The target is a DUF4440 domain-containing protein from Parvularcula sp.

Target sequence: MTRSSTTSSSSSKKRPLKSARGKKRKASRRSSEADWDNMHRFLLIVVSFFASIASARADDRAMFEELESAWNEAHLRGDVAALDALWSHDVTIIVPGMAPMTKHDALALWKSAPVMISKYQSGGLAIRRVDKFSIVTGTIERSRSFNGRSANDRWRFTKIYQRQRGDWKVIHFHASALEEQ

Starting minibinder sequence: DDDRAVASAVYVALMEGDPGDKPEGIEKAIEWLRRSGDYSPEEIRELAKKVAKFLGFDDDEEVERLLRSSK

All structures and binding outcomes here come from computed models, and none has been measured.

The first mutant changes the binder's tyrosine 11 to phenylalanine and tryptophan 32 to aspartate. Tyr11, in helix 1, rests against the target's Ala113, Val115 and Phe146, while Tyr11's fellow aromatic Trp32, in helix 2, only grazes target Asn147. What does this pair do to predicted affinity?

Result: It reduces it sharply, and no reliable complex emerges. Phenylalanine lacks only a hydroxyl, whereas aspartate replaces a large ring with a small charge and might unsettle the binder's fold. Either could be responsible.

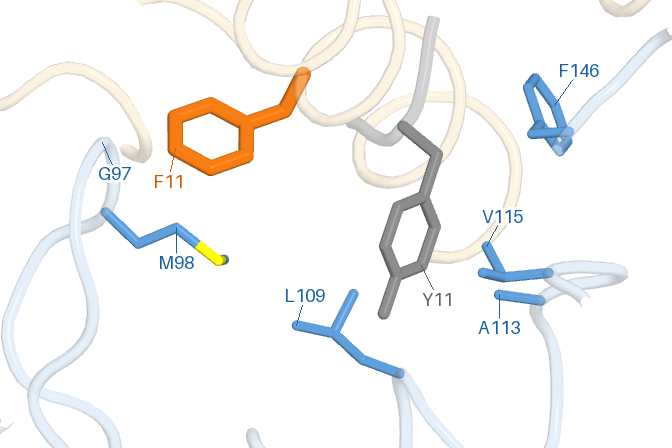
Tyrosine 11 to phenylalanine, laid onto the earlier pose near target Ala113, Val115 and Phe146, with the old side chain gray, the new one orange and target residues blue. Each close-up shows one of several predicted models, with close polar atoms joined by dashes; the text counts only contacts that most of the models share.

Next come valine 10 to alanine and methionine 15 to leucine, both in the binder's helix 1. Val10 brushes target Met98 and Leu109, and Met15 lies against target Phe146, Arg149, Ser150 and Ala151. Should these mutations go into an affinity-maturation round?

Result: No; they seem to undermine modelled binding severely, leaving the binder's placement uncertain. Alanine removes hydrophobic bulk and leucine changes the side chain's shape, but their effects cannot be separated.

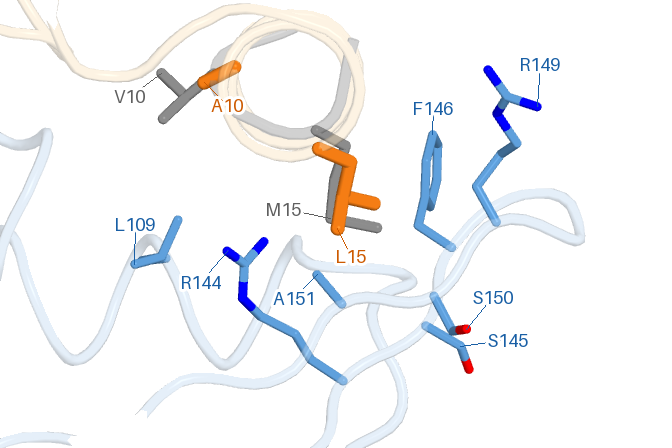
Methionine 15 to leucine and valine 10 to alanine, with target Leu109, Phe146 and Arg149.

Another mutant combines tyrosine 11 to methionine with glycine 56 to threonine. The binder's Tyr11 meets target Ala113, Val115 and Phe146, and its loop residue Gly56 skims target Ala99. Would this mutant bind more weakly than the best design so far, or more strongly?

Result: Much more weakly, by prediction, with no trustworthy pose. Glycine allows backbone turns that threonine resists, so the loop may be at fault, though methionine cannot be cleared.

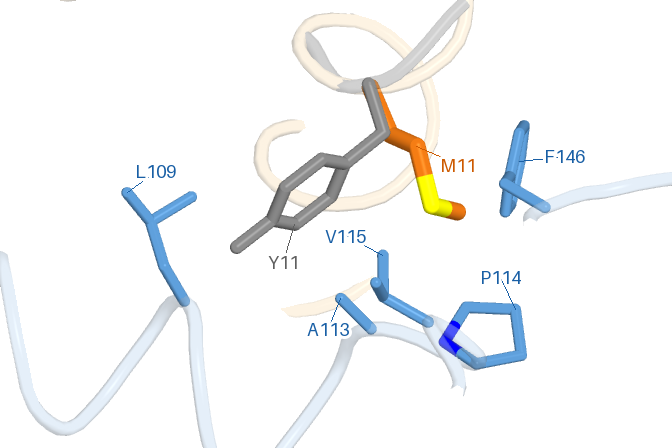
Tyrosine 11 to methionine, overlaid on the earlier pose beside target Ala113, Val115 and Phe146.

Now methionine 15 to arginine is made alone, at the binder position facing target Phe146 and the stretch from Arg149 to Ala151. Is the binder predicted to bind better?

Result: No, far worse, and it finds no convincing position. The target has Arg144 and Arg149 nearby, so repulsion between positive charges is a likely reason.

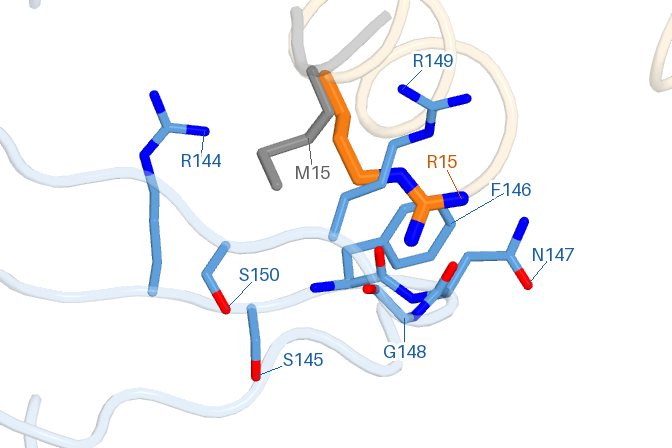
Methionine 15 to arginine, overlaid on the earlier pose near target Arg144, Phe146 and Arg149.

The binder's Arg4, in helix 1, leans on target Ser112 and hydrogen-bonds to its backbone. Which direction does computed binding move with arginine 4 to serine?

Result: Nowhere; it stays about flat. Serine loses the hydrogen bond and hardly reaches Ser112, which suggests that this bond contributes little. The starting sequence remains the best design so far.

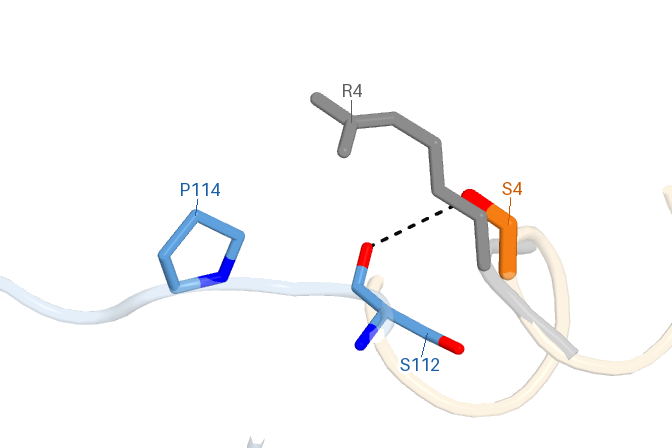
Arginine 4 to serine, with target Ser112 and Pro114.

The following mutant pairs alanine 7 to glutamate with lysine 22 to arginine. The binder's Ala7 sits in helix 1 against target Leu109, Ser112 and Ala113, and its Lys22, in helix 2, hydrogen-bonds to the backbone of target Gly97. What happens to expected affinity?

Result: It falls steeply, and the complex becomes uncertain. Glutamate probably crowds a close, largely nonpolar contact, although arginine could also disturb the bond to Gly97.

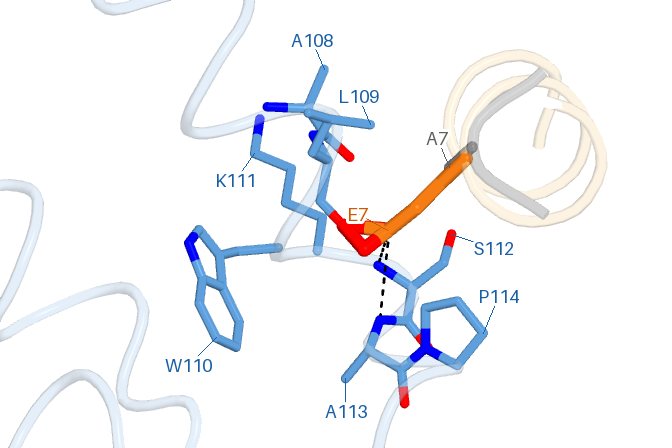
Alanine 7 to glutamate, with target Leu109, Ser112 and Ala113.

Alanine 7 to methionine puts a longer, uncharged side chain at that same binder position, opposite target Leu109, Ser112 and Ala113. Does it belong in a maturation round?

Result: No; predicted binding suffers badly, without a dependable pose. Since this mutation stands alone and adds no charge, limited room against the target's helix is the likeliest explanation.

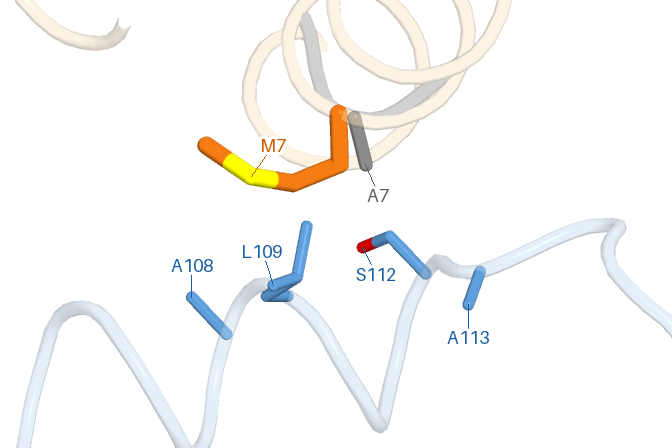
Alanine 7 to methionine, with target Ala108, Leu109, Ser112 and Ala113.

Consider arginine 4 to glutamate together with phenylalanine 54 to leucine. The binder's Arg4 bonds to target Ser112. Its Phe54, in helix 3, nestles against target Met98, Met101, Asp105 and Leu109 and makes a backbone-to-backbone hydrogen bond with Ala99. Is the mutant expected to bind more weakly or more strongly?

Result: Far more weakly, most likely, and it cannot be placed with confidence. Serine was tolerated at position 4, so suspicion falls on losing the broad aromatic ring, but glutamate's negative charge may also matter.

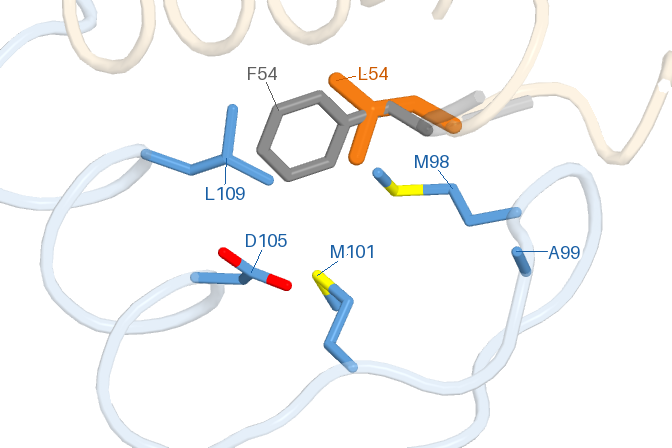
Phenylalanine 54 to leucine, overlaid on the earlier pose among target Met98, Met101, Asp105 and Leu109.

The next mutant carries arginine 4 to lysine and tyrosine 11 to glutamine. In the starting binder, Arg4 engages target Ser112, and Tyr11 covers target Ala113, Val115 and Phe146. Does the modelled binder bind better with them?

Result: Yes, better, and this becomes the best design so far. Lys4 touches Ser112 without the hydrogen bond, while Gln11 keeps Val115 and Phe146 but leaves Ala113. Position 11 evidently needs no ring. The contacts do not explain the gain, and neither mutation can claim it alone.

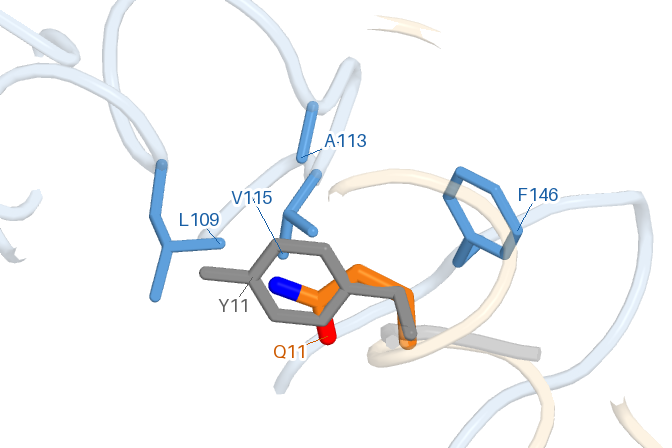
Tyrosine 11 to glutamine, with target Ala113, Val115 and Phe146.

With Lys4 and Gln11 carried forward, alanine 7 to lysine is joined by leucine 55 to serine. The binder's Ala7 meets target Leu109, Ser112 and Ala113, and its Leu55, in helix 3, lightly touches target Gly97, Met98 and Ala99. Which way does predicted binding move?

Result: Downward. Lys7 lies against Ala108, Leu109 and Ser112, and Ser55 makes a backbone hydrogen bond with Ala99. Elsewhere, binder Asp3 bonds to Ser112, Val10 meets Met98 and Gln11 reaches Leu109. Added contacts thus guarantee nothing: lysine may be too bulky, or losing leucine may loosen the binder's own packing.

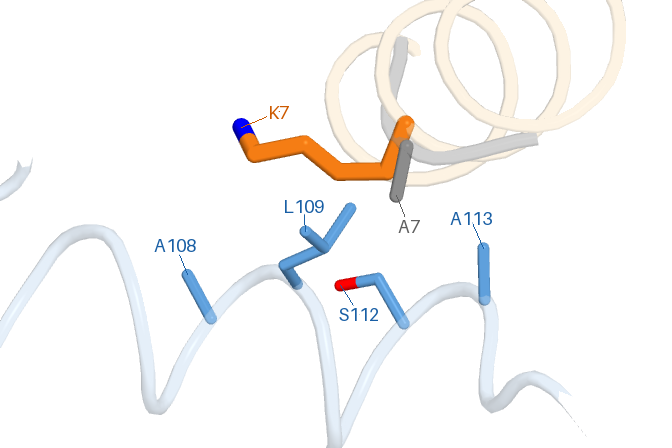
Alanine 7 to lysine, with target Ala108, Leu109, Ser112 and Ala113.

Near the start of helix 1, the binder's Asp3 makes only glancing contact with target Ser112. What does aspartate 3 to methionine do to computed affinity?

Result: It raises it, and Met3 joins the best design so far. Methionine settles against Ala108 and Leu109. Its flexible, nonpolar chain probably covers a hydrophobic part of the target's helix that short, charged aspartate left unused.

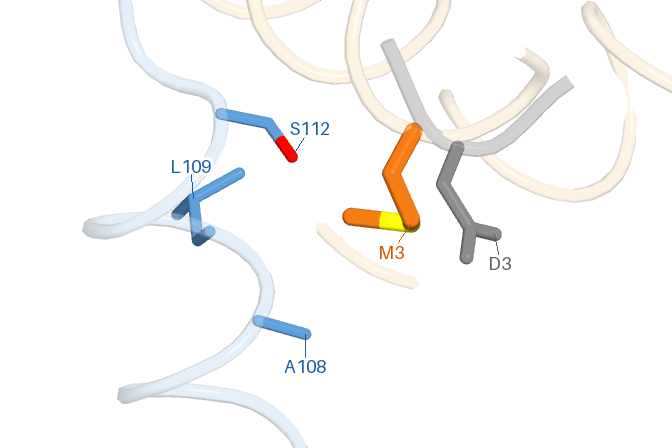
Aspartate 3 to methionine, with target Ala108, Leu109 and Ser112.

The binder's Met15 still lies along target Phe146, Arg149, Ser150 and Ala151. Should methionine 15 to isoleucine go into a maturation round?

Result: It is optional; predicted binding seems unaffected, and methionine stays. Ile15 keeps Phe146 and Arg149 and trades Ser150 and Ala151 for Ser145, apparently an even exchange. This hints that Val10 mattered in the earlier leucine mutant, though both the side chain and the surrounding sequence differ.

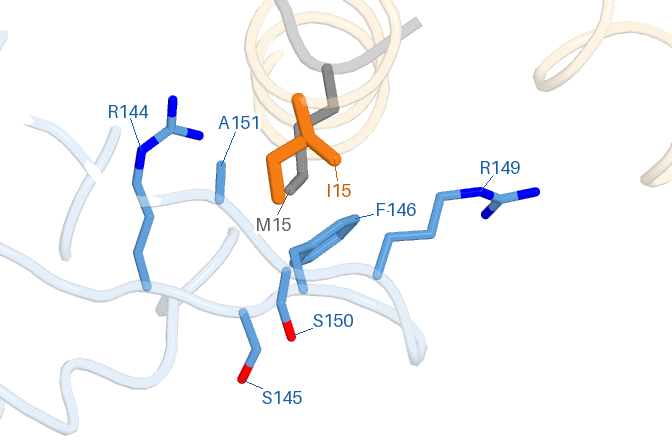
Methionine 15 to isoleucine, with target Ser145, Phe146 and Arg149.

Leucine 14 to lysine and glutamate 16 to isoleucine both alter the binder's helix 1. Leu14 rests on the target's loop at Gly97 and Met98, and Glu16 against target Arg149. Would modelled binding be weaker or stronger?

Result: Much weaker, most likely. Lys14 keeps Met98 and hydrogen-bonds to the backbone of Pro96, but comes close to the like charge of target Arg142. Ile16 still touches Arg149, and binder Val10 gains Met98. Together the mutations add a positive charge and remove a negative one beside target arginines, which plausibly outweighs the new contacts.

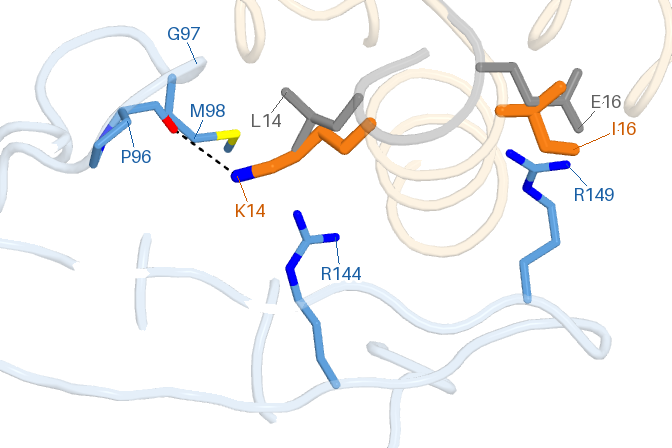
Leucine 14 to lysine and glutamate 16 to isoleucine, with target Pro96, Met98, Arg144 and Arg149.

Now leucine 14 to valine accompanies tryptophan 32 to tyrosine. The binder's Leu14 covers target Gly97 and Met98, while its Trp32 just reaches target Asn147. Is binding predicted to be better?

Result: No, worse. Val14 only brushes Met98 and Arg144, Tyr32 remains marginal at Asn147, and binder Val10 picks up Met98. Valine seems too short to replace leucine against the loop, though the smaller ring at 32 may contribute.

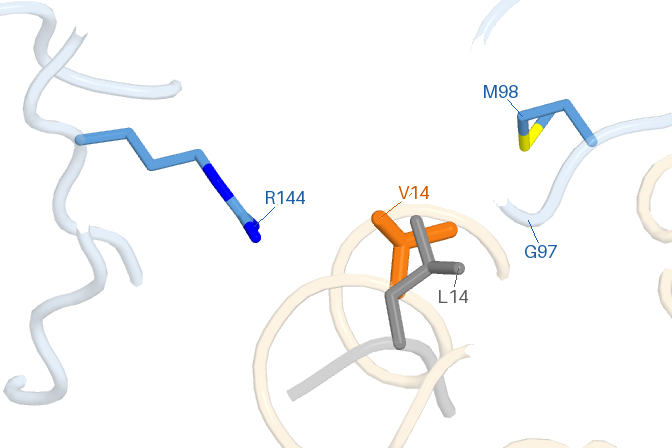
Leucine 14 to valine, with target Gly97, Met98 and Arg144.

Take alanine 7 to glycine with methionine 15 to aspartate. The binder's Ala7 fits against target Leu109, Ser112 and Ala113, and its Met15 against target Phe146 and Arg149 through Ala151. In which direction does expected binding move?

Result: Upward, and both mutations are kept. Asp15 forms a salt bridge with Arg144, while Gly7 lightly touches Leu109, Ser112 and Pro114. Binder Val10 gains Met98, and Glu16 loses Arg149. Charge pairing fits the poor showing of arginine at 15, and glycine fits the apparent lack of room at 7, but their shares are unknown.

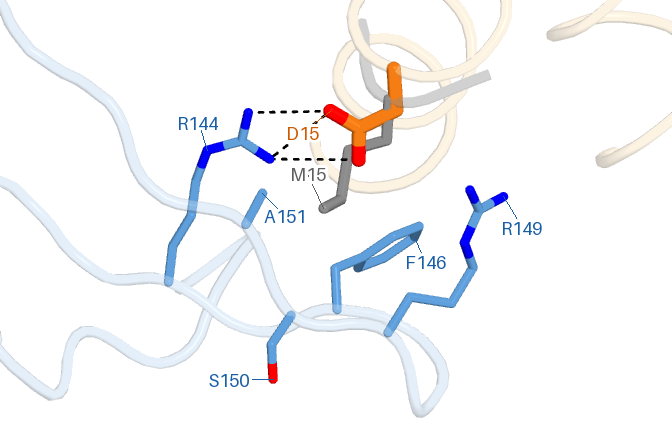
Methionine 15 to aspartate, with target Arg144, Phe146 and Arg149.

This mutant is the best overall, with a confidently modelled interface and far better predicted binding than the start. It carries Met3, Lys4, Gly7, Gln11 and Asp15.

Final sequence: DDMKAVGSAVQVALDEGDPGDKPEGIEKAIEWLRRSGDYSPEEIRELAKKVAKFLGFDDDEEVERLLRSSK

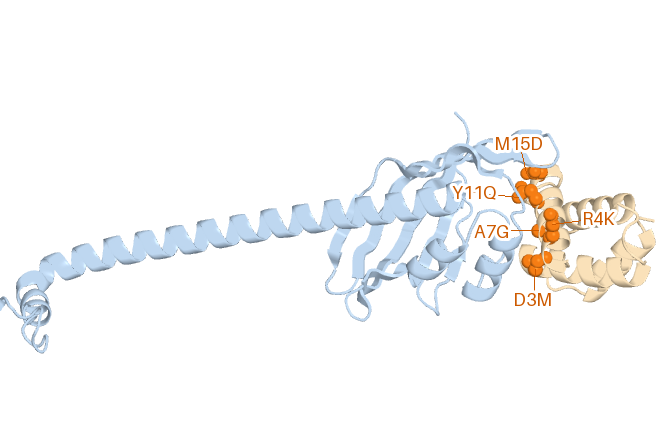
The final complex, with the target pale blue, the binder pale orange and side chains that differ from the start as orange spheres.

The predictions favor nonpolar cover for the target's helix and neighboring loop: binder Met3 on Ala108 and Leu109, Val10 and Leu14 on Met98, and Phe54 among Met98, Met101, Asp105 and Leu109. Binder Ser8, Gln11, Val12 and Trp32 surround target Phe146, while Lys22 and the Phe54 backbone hydrogen-bond to the loop at Gly97 and Ala99. Of these positions, only 3 was tested alone, so the others are less certain.

They also favor glycine or alanine at binder position 7 and aspartate at 15, opposite target Arg144, while position 4 accepts arginine, lysine or serine. They weigh against long side chains at 7, against positive charge at 14 or 15 near the target's arginines and, more tentatively, against shrinking Val10, Leu14 or Phe54.